Scientist: The target is an EthD family reductase from Sulfobacillus: MVSLFALYRRPADEAAFLDYYRNHHVPLARTMPGLLSLEWGHPSALAPGESAEWYIVAEMRFANRAAMDAALASSEGRAALRDVQQFAGNLVTMRVVNWE

The starting minibinder is: SVRKEILEIYKELLRAAEEGDLERIVELADHLIEIMEENGVDKDDAIVAFFYAKQFRGGMEELLEPFKLMLREYIKEAEAAQ

Backbone model:
């Protein structure tokens, strides 16, 4: 099991960003071949009075590393990456987790 | 030609990715964007390369393999179109 995480910092216009993310980007990302699930949400800070570092956290799960690599290299994956660079390139950080 | 120049940059990107040379990837991706902008060429593939370069600038070596797969596909497509 492998997860690709997309971590987004807070945008200047939260409503417009969330509307685009929910209604355009997420549906596009869900077209990637071999994607088992895509879940996203708004993290909260653990301690009172602290701000969450990330505005949105998305987890995309794949059966294994090869499935993730192929999904990202596919035409659908490239379209999703192009889209995220265009609407959130200055806000997004990607991380890979290889689960034990 | 511009198309041949872009193809050579894709090949250099692939070599740099195979060597794990993250700095060279970043330099080549920036150069690719410049060439496409200067010549009015569709930047769709360059935008994805630029996305990867930003992740590599942050040390995300985990993304080298899908980047290489993408580059091999681009090169294959470009050579078939010649």
């Amino acid at each position: 099991m492998v997860s690709l995480f997309a971590l987004y910092r807070r945008p200047a216009d939260e409503a417009a960003f969330l509307d685009y993310y929910r209604n355009h980007h997420v549906p596009l990302a869900r077209t990637m071949p071999g994607l088992l699930s895509l879940e996203w949400g708004h993290p909260s800070a653990l301690a009172p009075g602290e701000s969450a570092e990330w505005y949105i956290v998305a987890e995309m799960r794949f059966a294994n590393r090869a499935a993730m690599d192929a999904a990202l290299a596919s035409s659908e994956g490239r379209a999703a990456l192009r889209d995220v660079q265009q609407f959130a390139g200055n806000l997004v950080t990607m991380r890979v987790v290889n689960w034990e | 030609s511009v198309r041949k120049e872009i193809l050579e940059i894709y090949k250099e990107l692939l070599r740099a990715a195979e060597e794990g040379d993250l700095e060279r990837i970043v330099e080549l991706a920036d150069h690719l964007i410049e060439i496409m902008e200067e010549n009015g060429v569709d930047k769709d593939d360059a935008i994805v390369a630029f996305f990867y370069a930003k992740q590599f600038r942050g040390g995300m070596e985990e993304l080298l393999e899908p980047f290489k797969l993408m580059l091999r596909e681009y090169i294959k497509e470009a050579e078939a179109a010649q």

Colleague: All structures and binding effects here are computed rather than measured, and may be mistaken.

Scientist: The first design is I47Y+L69A. The binder's I47 rests against target R82, Q85 and Q86, and its L69 against target D69 and A73. Is predicted binding lower or higher afterwards?

Colleague: Much lower, with no reliable placement on the target. Tyrosine may crowd one helix's contact while alanine leaves a gap at another's. We keep the starting design.

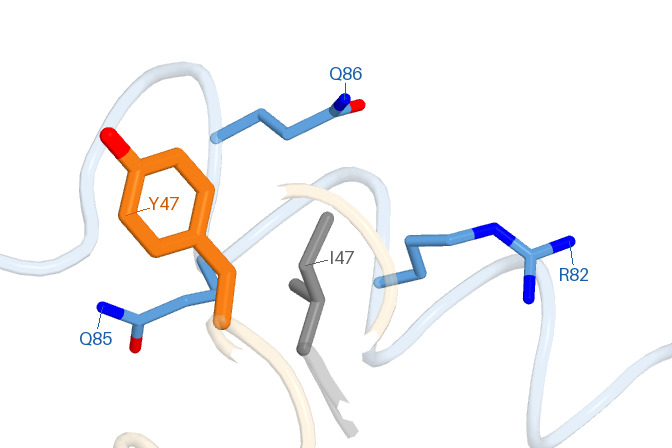
I47Y by target R82, Q85 and Q86, with old side chains gray, new ones orange and target residues blue. The close-ups each come from a single predicted structure, whose polar contacts are dashed; only those that persist from model to model count as bonds in the text.

Scientist: Next is Y52F+E65R+Y74F. Y52 touches target L81, E65 grazes target R65 and D69, and Y74 meets target R78. Does this variant hold on more tightly?

Colleague: Seemingly not; its predicted grip loosens. Both phenylalanines keep their partners, the new arginine forms a salt bridge with target D69, and binder E77 forms one with target R78. Perhaps losing the tyrosine hydroxyls outweighs these exposed charge pairs, but the contacts don't explain it.

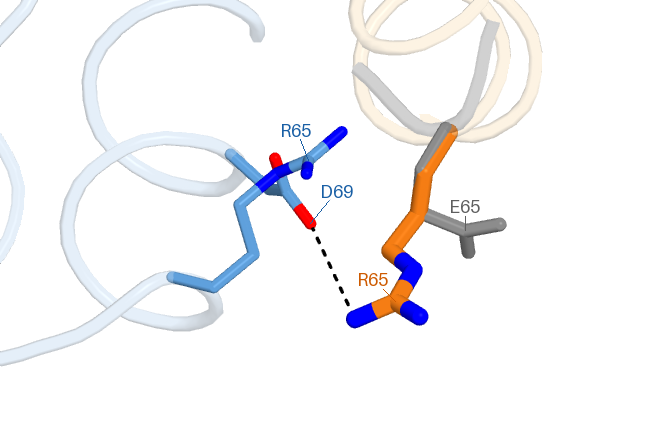
E65R beside target R65 and D69.

Scientist: In F50T+P66N+L69K, the original residues touch target Q85, D69 with L72, and D69 with A73, respectively. Gain, loss or neutral?

Colleague: A large predicted loss, with no convincing complex. All three swap nonpolar side chains for polar ones, probably weakening the packing.

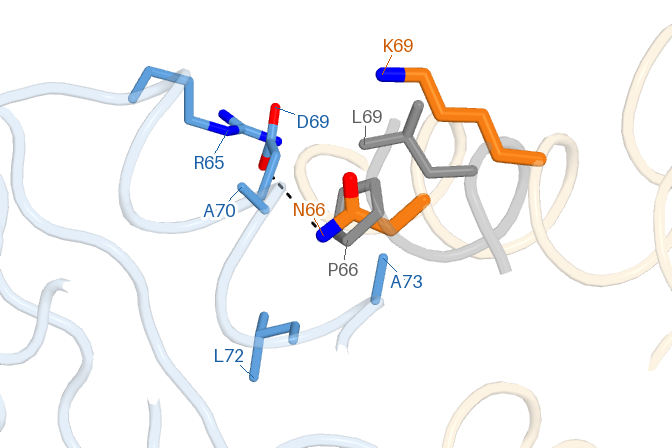
P66N and L69K near target R65, D69, A70, L72 and A73.

Scientist: How does L63V+E65D alter recognition? L63 only brushes target R65, L72, M94 and V96, and E65 brushes target R65 and D69.

Colleague: Predicted recognition worsens sharply, and the binder's position becomes uncertain. Valine and aspartate are shorter and less suited to helices, so they may unsettle the start of the binder's fourth helix.

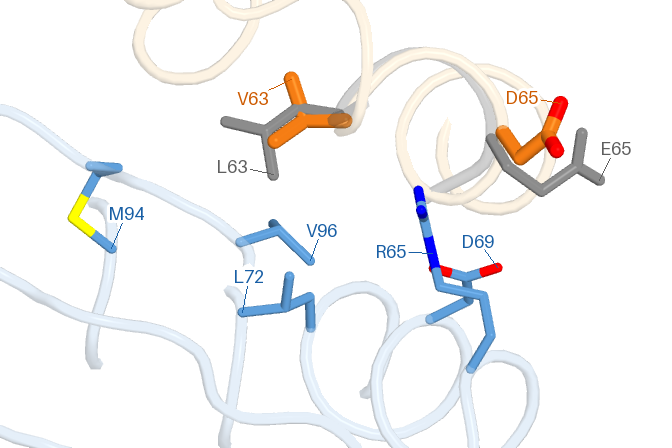
L63V and E65D laid onto the earlier pose, near target R65, D69, L72, M94 and V96.

Scientist: R3 and K11 have no lasting target contact, while P66 sits against target D69 and L72. Briefly: R3E+K11L+P66A and binding?

Colleague: It is predicted to impair it badly, leaving no dependable pose. I suspect the lost proline ring, though the distant substitutions could affect the fold.

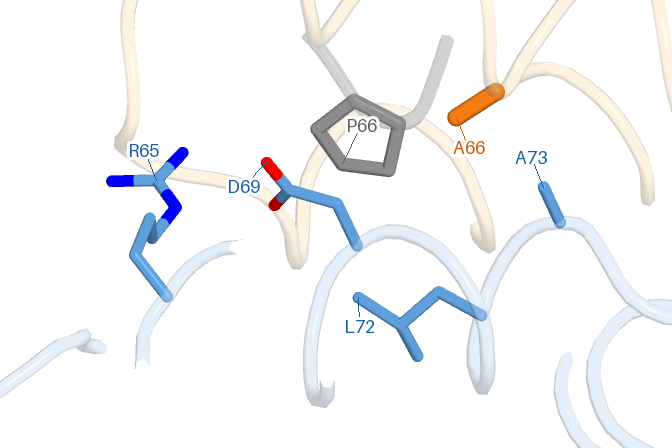
P66A laid onto the earlier pose, near target R65, D69, L72 and A73.

Scientist: Take M60W+L69K. M60, in a binder loop, lies against target M94 and R95, and L69 against target D69 and A73. Lower or higher?

Colleague: Predicted binding is far lower, and the docking is unresolved. Tryptophan may be too bulky beside the target's strand, and lysine may be a poor substitute for leucine's nonpolar surface.

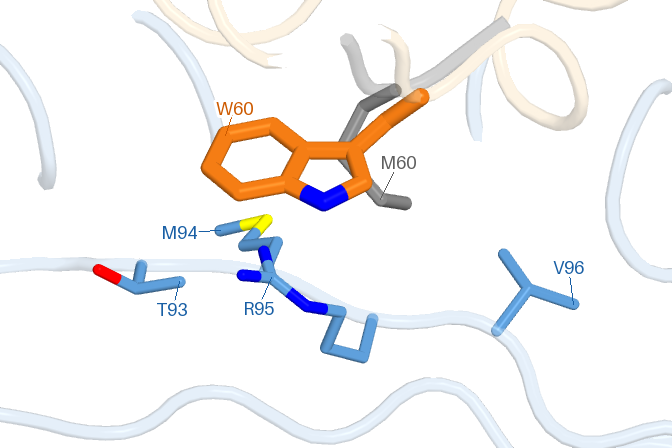
M60W by target T93, M94, R95 and V96.

Scientist: Does V48M+L63I+E77W grip more tightly? V48 nestles among target R78, L81 and R82, L63 skims the patch around target M94, and E77 skims target R78.

Colleague: Seemingly not; the modelled grip is much looser, without a credible pose. Methionine may overfill valine's space, although either companion substitution could be responsible.

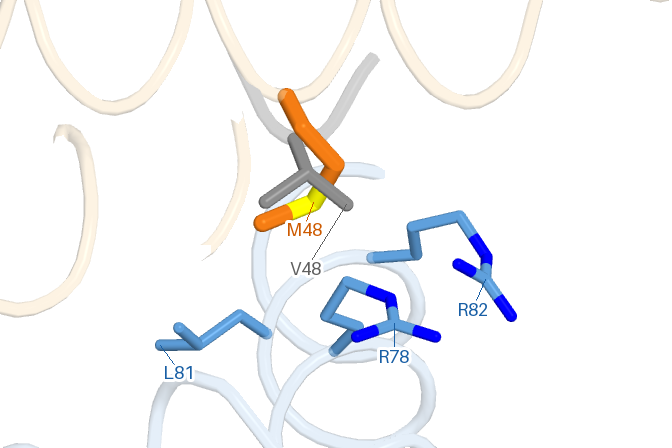
V48M among target R78, L81 and R82.

Scientist: In A17G+L71R, neither original residue keeps contact with the target. How would you label it?

Colleague: A heavy predicted loss, with no settled binding position. Glycine destabilises helices, and arginine puts charge where leucine may support the core, so the damage may be to the binder's fold.

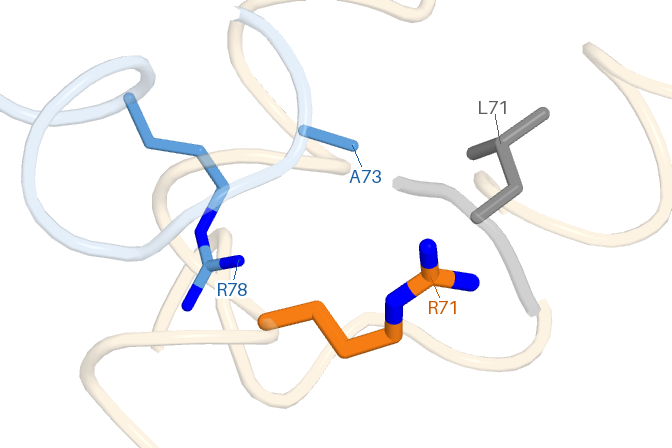
L71R laid onto the earlier pose, with target A73 and R78.

Scientist: What does Y52L+L69E do to recognition? Y52 leans on target L81, and L69 on target D69 and A73.

Colleague: It worsens greatly in the prediction. L52 loses touch with the target, and E69 keeps only target A73, perhaps repelled by target D69. New contacts from binder F51 to target V92 and binder M70 to target L81 evidently don't compensate.

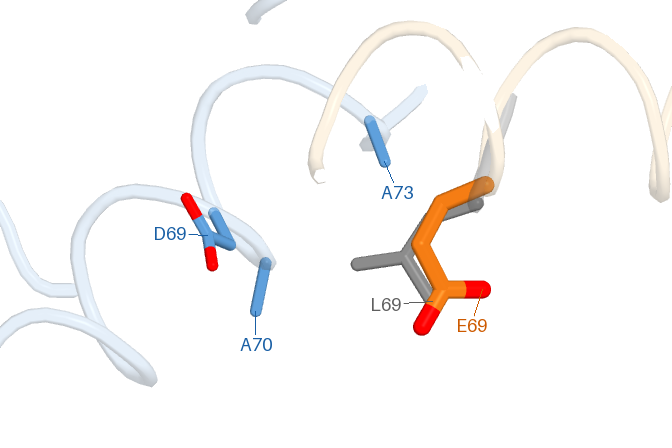
L69E near target D69, A70 and A73.

Scientist: Now F56L+M60V+E73D. F56 has no stable target contact, M60 touches target M94 and R95, and E73 grazes target R78. The effect on binding?

Colleague: It is predicted to improve it, making this the best design so far. V60 keeps only target M94, L56 stays clear, and D73 grazes target A73 and R78. Binder Q55 adds a hydrogen bond to the target's V92 backbone, and binder L63 settles against target M94. Smaller side chains may let the binder sit closer to the strand, though no single substitution can be credited.

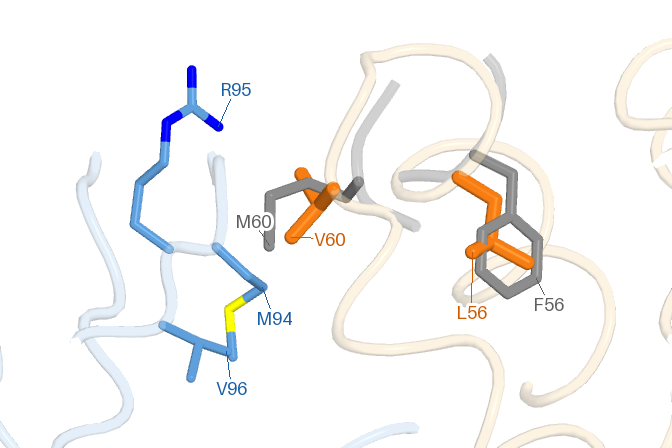
M60V and F56L near target M94, R95 and V96.

Scientist: Building on that, consider Q55E+V60S+Y74S. Q55 hydrogen-bonds to the backbone of target V92 and M94, it and V60 both touch M94, and Y74 meets target R78. Is binding lower or higher?

Colleague: Lower, by prediction. E55 touches target T93 and M94 but loses the V92 bond, plausibly because glutamate cannot donate hydrogen bonds as glutamine does. S60 bonds to target R95 and the M94 backbone, while S74 hardly reaches target R78. Binder L63 and L69 slip off target M94 and D69, respectively. The new polar bonds apparently don't repay the lost packing.

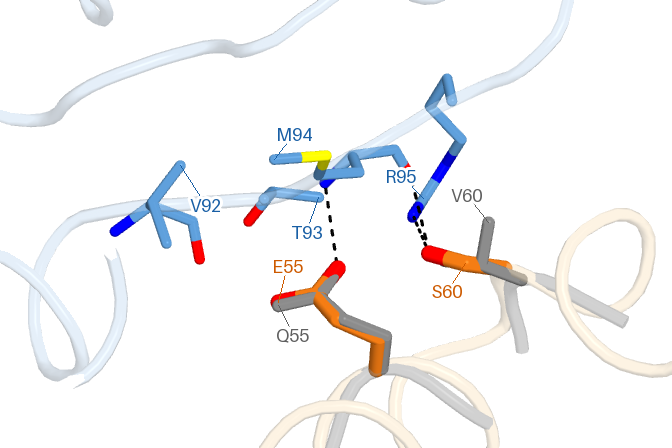
Q55E and V60S along target V92, T93, M94 and R95.

Scientist: Would D44Q+V48W+P66N hold more tightly? D44 forms a salt bridge with target R82, V48 touches target R78, L81 and R82, and P66 touches target D69 and L72.

Colleague: Seemingly not; the predicted hold is far weaker, and no trustworthy pose emerges. Losing the charge pair, forcing tryptophan into a small site and removing proline could each contribute.

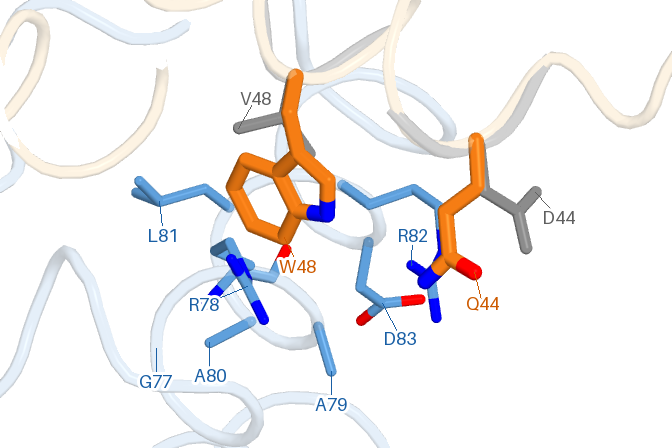
V48W and D44Q laid onto the earlier pose, beside target G77 through D83.

Scientist: Next, F50L+E62K+E65D. F50 rests on target Q85, E62 has a backbone hydrogen bond with target R65 and touches V96, and E65 grazes target R65 and D69. Gain, loss or neutral?

Colleague: A large predicted loss. K62 retains both contacts, but L50 scarcely reaches target Q85, and binder K54 loses its bond to the target's G89 backbone. The new aspartate sits near target D69, so repulsion probably adds to the poorer packing.

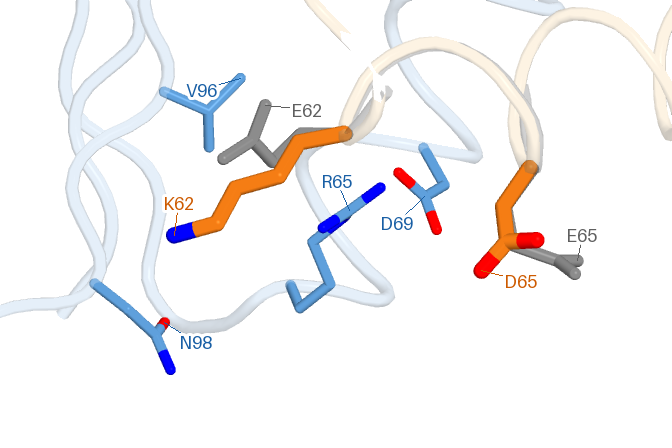
E62K and E65D near target R65, D69, V96 and N98.

Scientist: How does recognition change with V48I+E62P? V48 contacts target R78, L81 and R82, and E62 contacts target R65 and V96.

Colleague: Predicted recognition is much worse. P62 preserves those contacts and binder F51 reaches target V92, but I48 loses target L81. Even an extra methyl group may spoil that fit, or the missing negative charge near target R65 may matter.

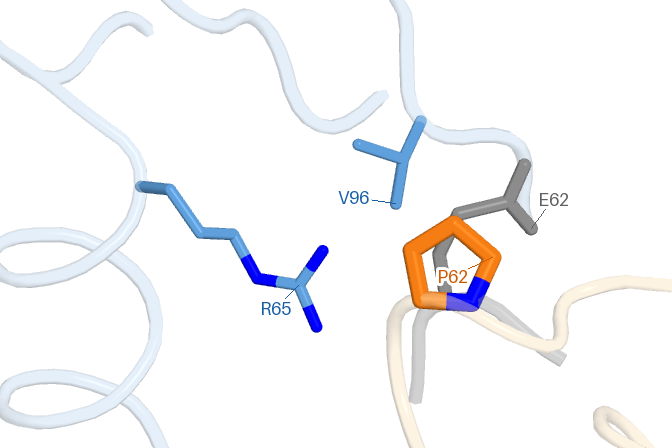
E62P beside target R65 and V96.

Scientist: D44 pairs with target R82, K54 bonds to the target's G89 backbone, and P66 meets target D69 and L72. In short, D44W+K54N+P66K and binding?

Colleague: It impairs predicted binding severely, and the binder finds no clear position. Tryptophan cannot form the salt bridge, asparagine probably falls short of the target's loop, and lysine lacks proline's compact shape.

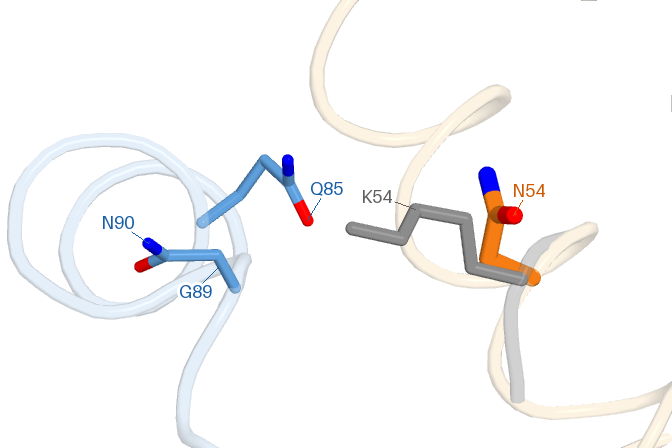
K54N laid onto the earlier pose, near target Q85, G89 and N90.

Scientist: With E62T+P66A+Y74L, the originals touch target R65 with V96, D69 with L72, and R78, respectively. Does binding go down or up?

Colleague: Far down, in the prediction. T62 and A66 keep their partners, but L74 leaves target R78. Binder D45 gains a salt bridge to that arginine, and binder F51 touches target V92. A flat ring may suit arginine better than leucine does, though the other substitutions could also cost.

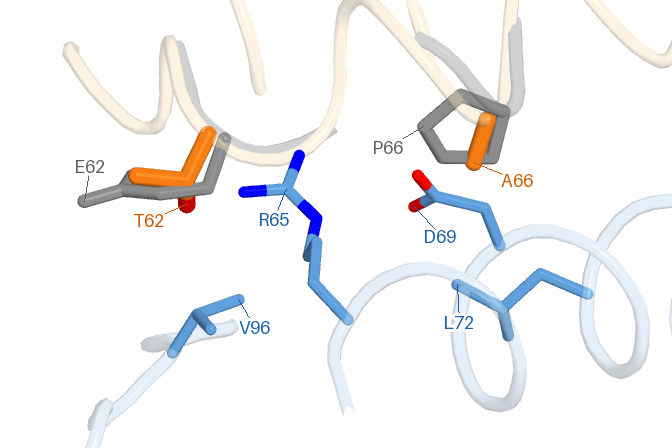
P66A and E62T near target R65, D69, L72 and V96.

Scientist: Does E62S+L63H hold the target more firmly? E62 meets target R65 and V96, and L63 rests on target M94.

Colleague: Seemingly not; its computed grip is far looser, with the pose left in doubt. Histidine brings a polar ring to a greasy patch, and serine offers target V96 little surface.

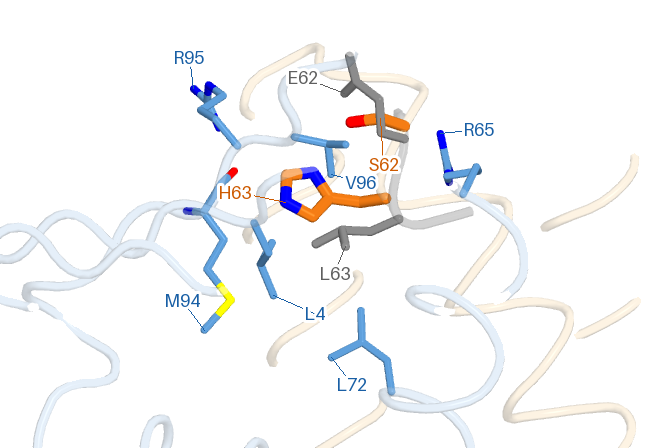
L63H and E62S near target L4, R65, L72, M94, R95 and V96.

Scientist: How would you label K54L+L63M? K54 bonds to the target's G89 backbone, and L63 touches target M94.

Colleague: A major predicted loss. M63 reaches target L72 as well as M94, and binder F51 reaches target V92, but L54 cannot make lysine's bond and only grazes target Q85. Binder F50 and Y74 also lose target Q85 and R78, respectively, suggesting that the whole binder shifts.

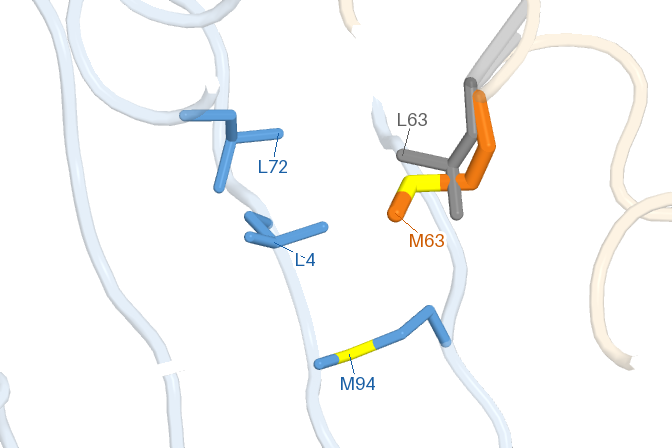
L63M by target L4, L72 and M94.

Scientist: L22V+I33L changes the binder's second helix, where neither residue has a lasting target contact. How does it alter recognition?

Colleague: Predicted recognition improves, so this becomes the best design so far. Neither new residue engages the target. Better internal packing might steady the binding helices, but the contacts offer no explanation.

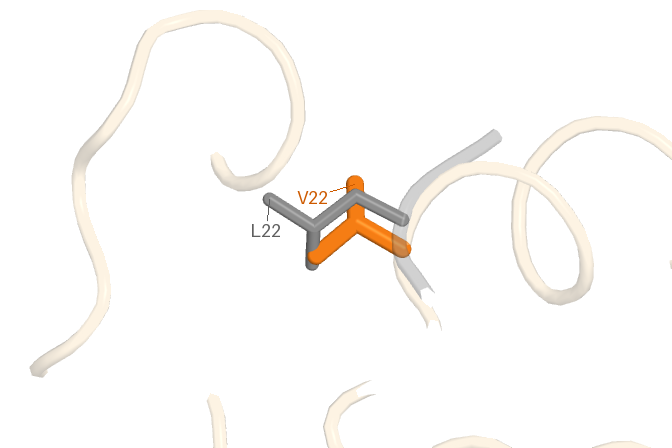
L22V, with no target residue close enough to draw.

Scientist: Which design is best overall?

Colleague: That one, carrying L22V+I33L+F56L+M60V+E73D. It has a confidently modelled interface and is predicted to bind far better than the start. Its sequence is: SVRKEILEIYKELLRAAEEGDVERIVELADHLLEIMEENGVDKDDAIVAFFYAKQLRGGVEELLEPFKLMLRDYIKEAEAAQ

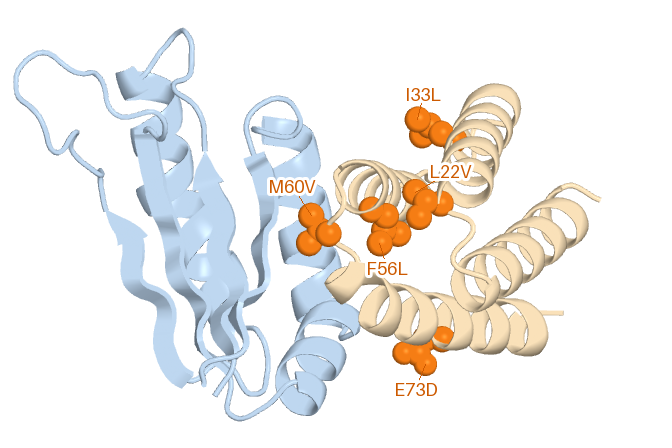
The final complex, with the target pale blue, the binder pale orange and changed side chains as orange spheres.

Scientist: So what does this target want from a binder?

Colleague: The predictions favor a close, largely nonpolar fit from the binder's third and fourth helices. On the third, I47 and a small V48 meet the target helix around L81 and R82, aromatic F50 and Y52 cover target Q85 and L81, and F51 spans that helix and target M94. Polar anchors flank them: acidic D44 for target R82, long K54 for the target's G89 backbone, and Q55's amide for the strand backbone at target V92 and M94.

In the loop and fourth helix, they favor compact, nonpolar V60 and L63 against target M94, E62 by target R65 and V96, P66 and L69 against the target helix around D69, and M70 and Y74 at target R78.

Because substitutions always came in groups, preferences at single positions are inferences. Still, the predictions argue against extra bulk at binder position 48, replacing its P66, charge at its position 69, aspartate at its position 65, and trading packing for exposed polar bonds. They favor keeping the anchors and making modest changes in the residues around and behind them.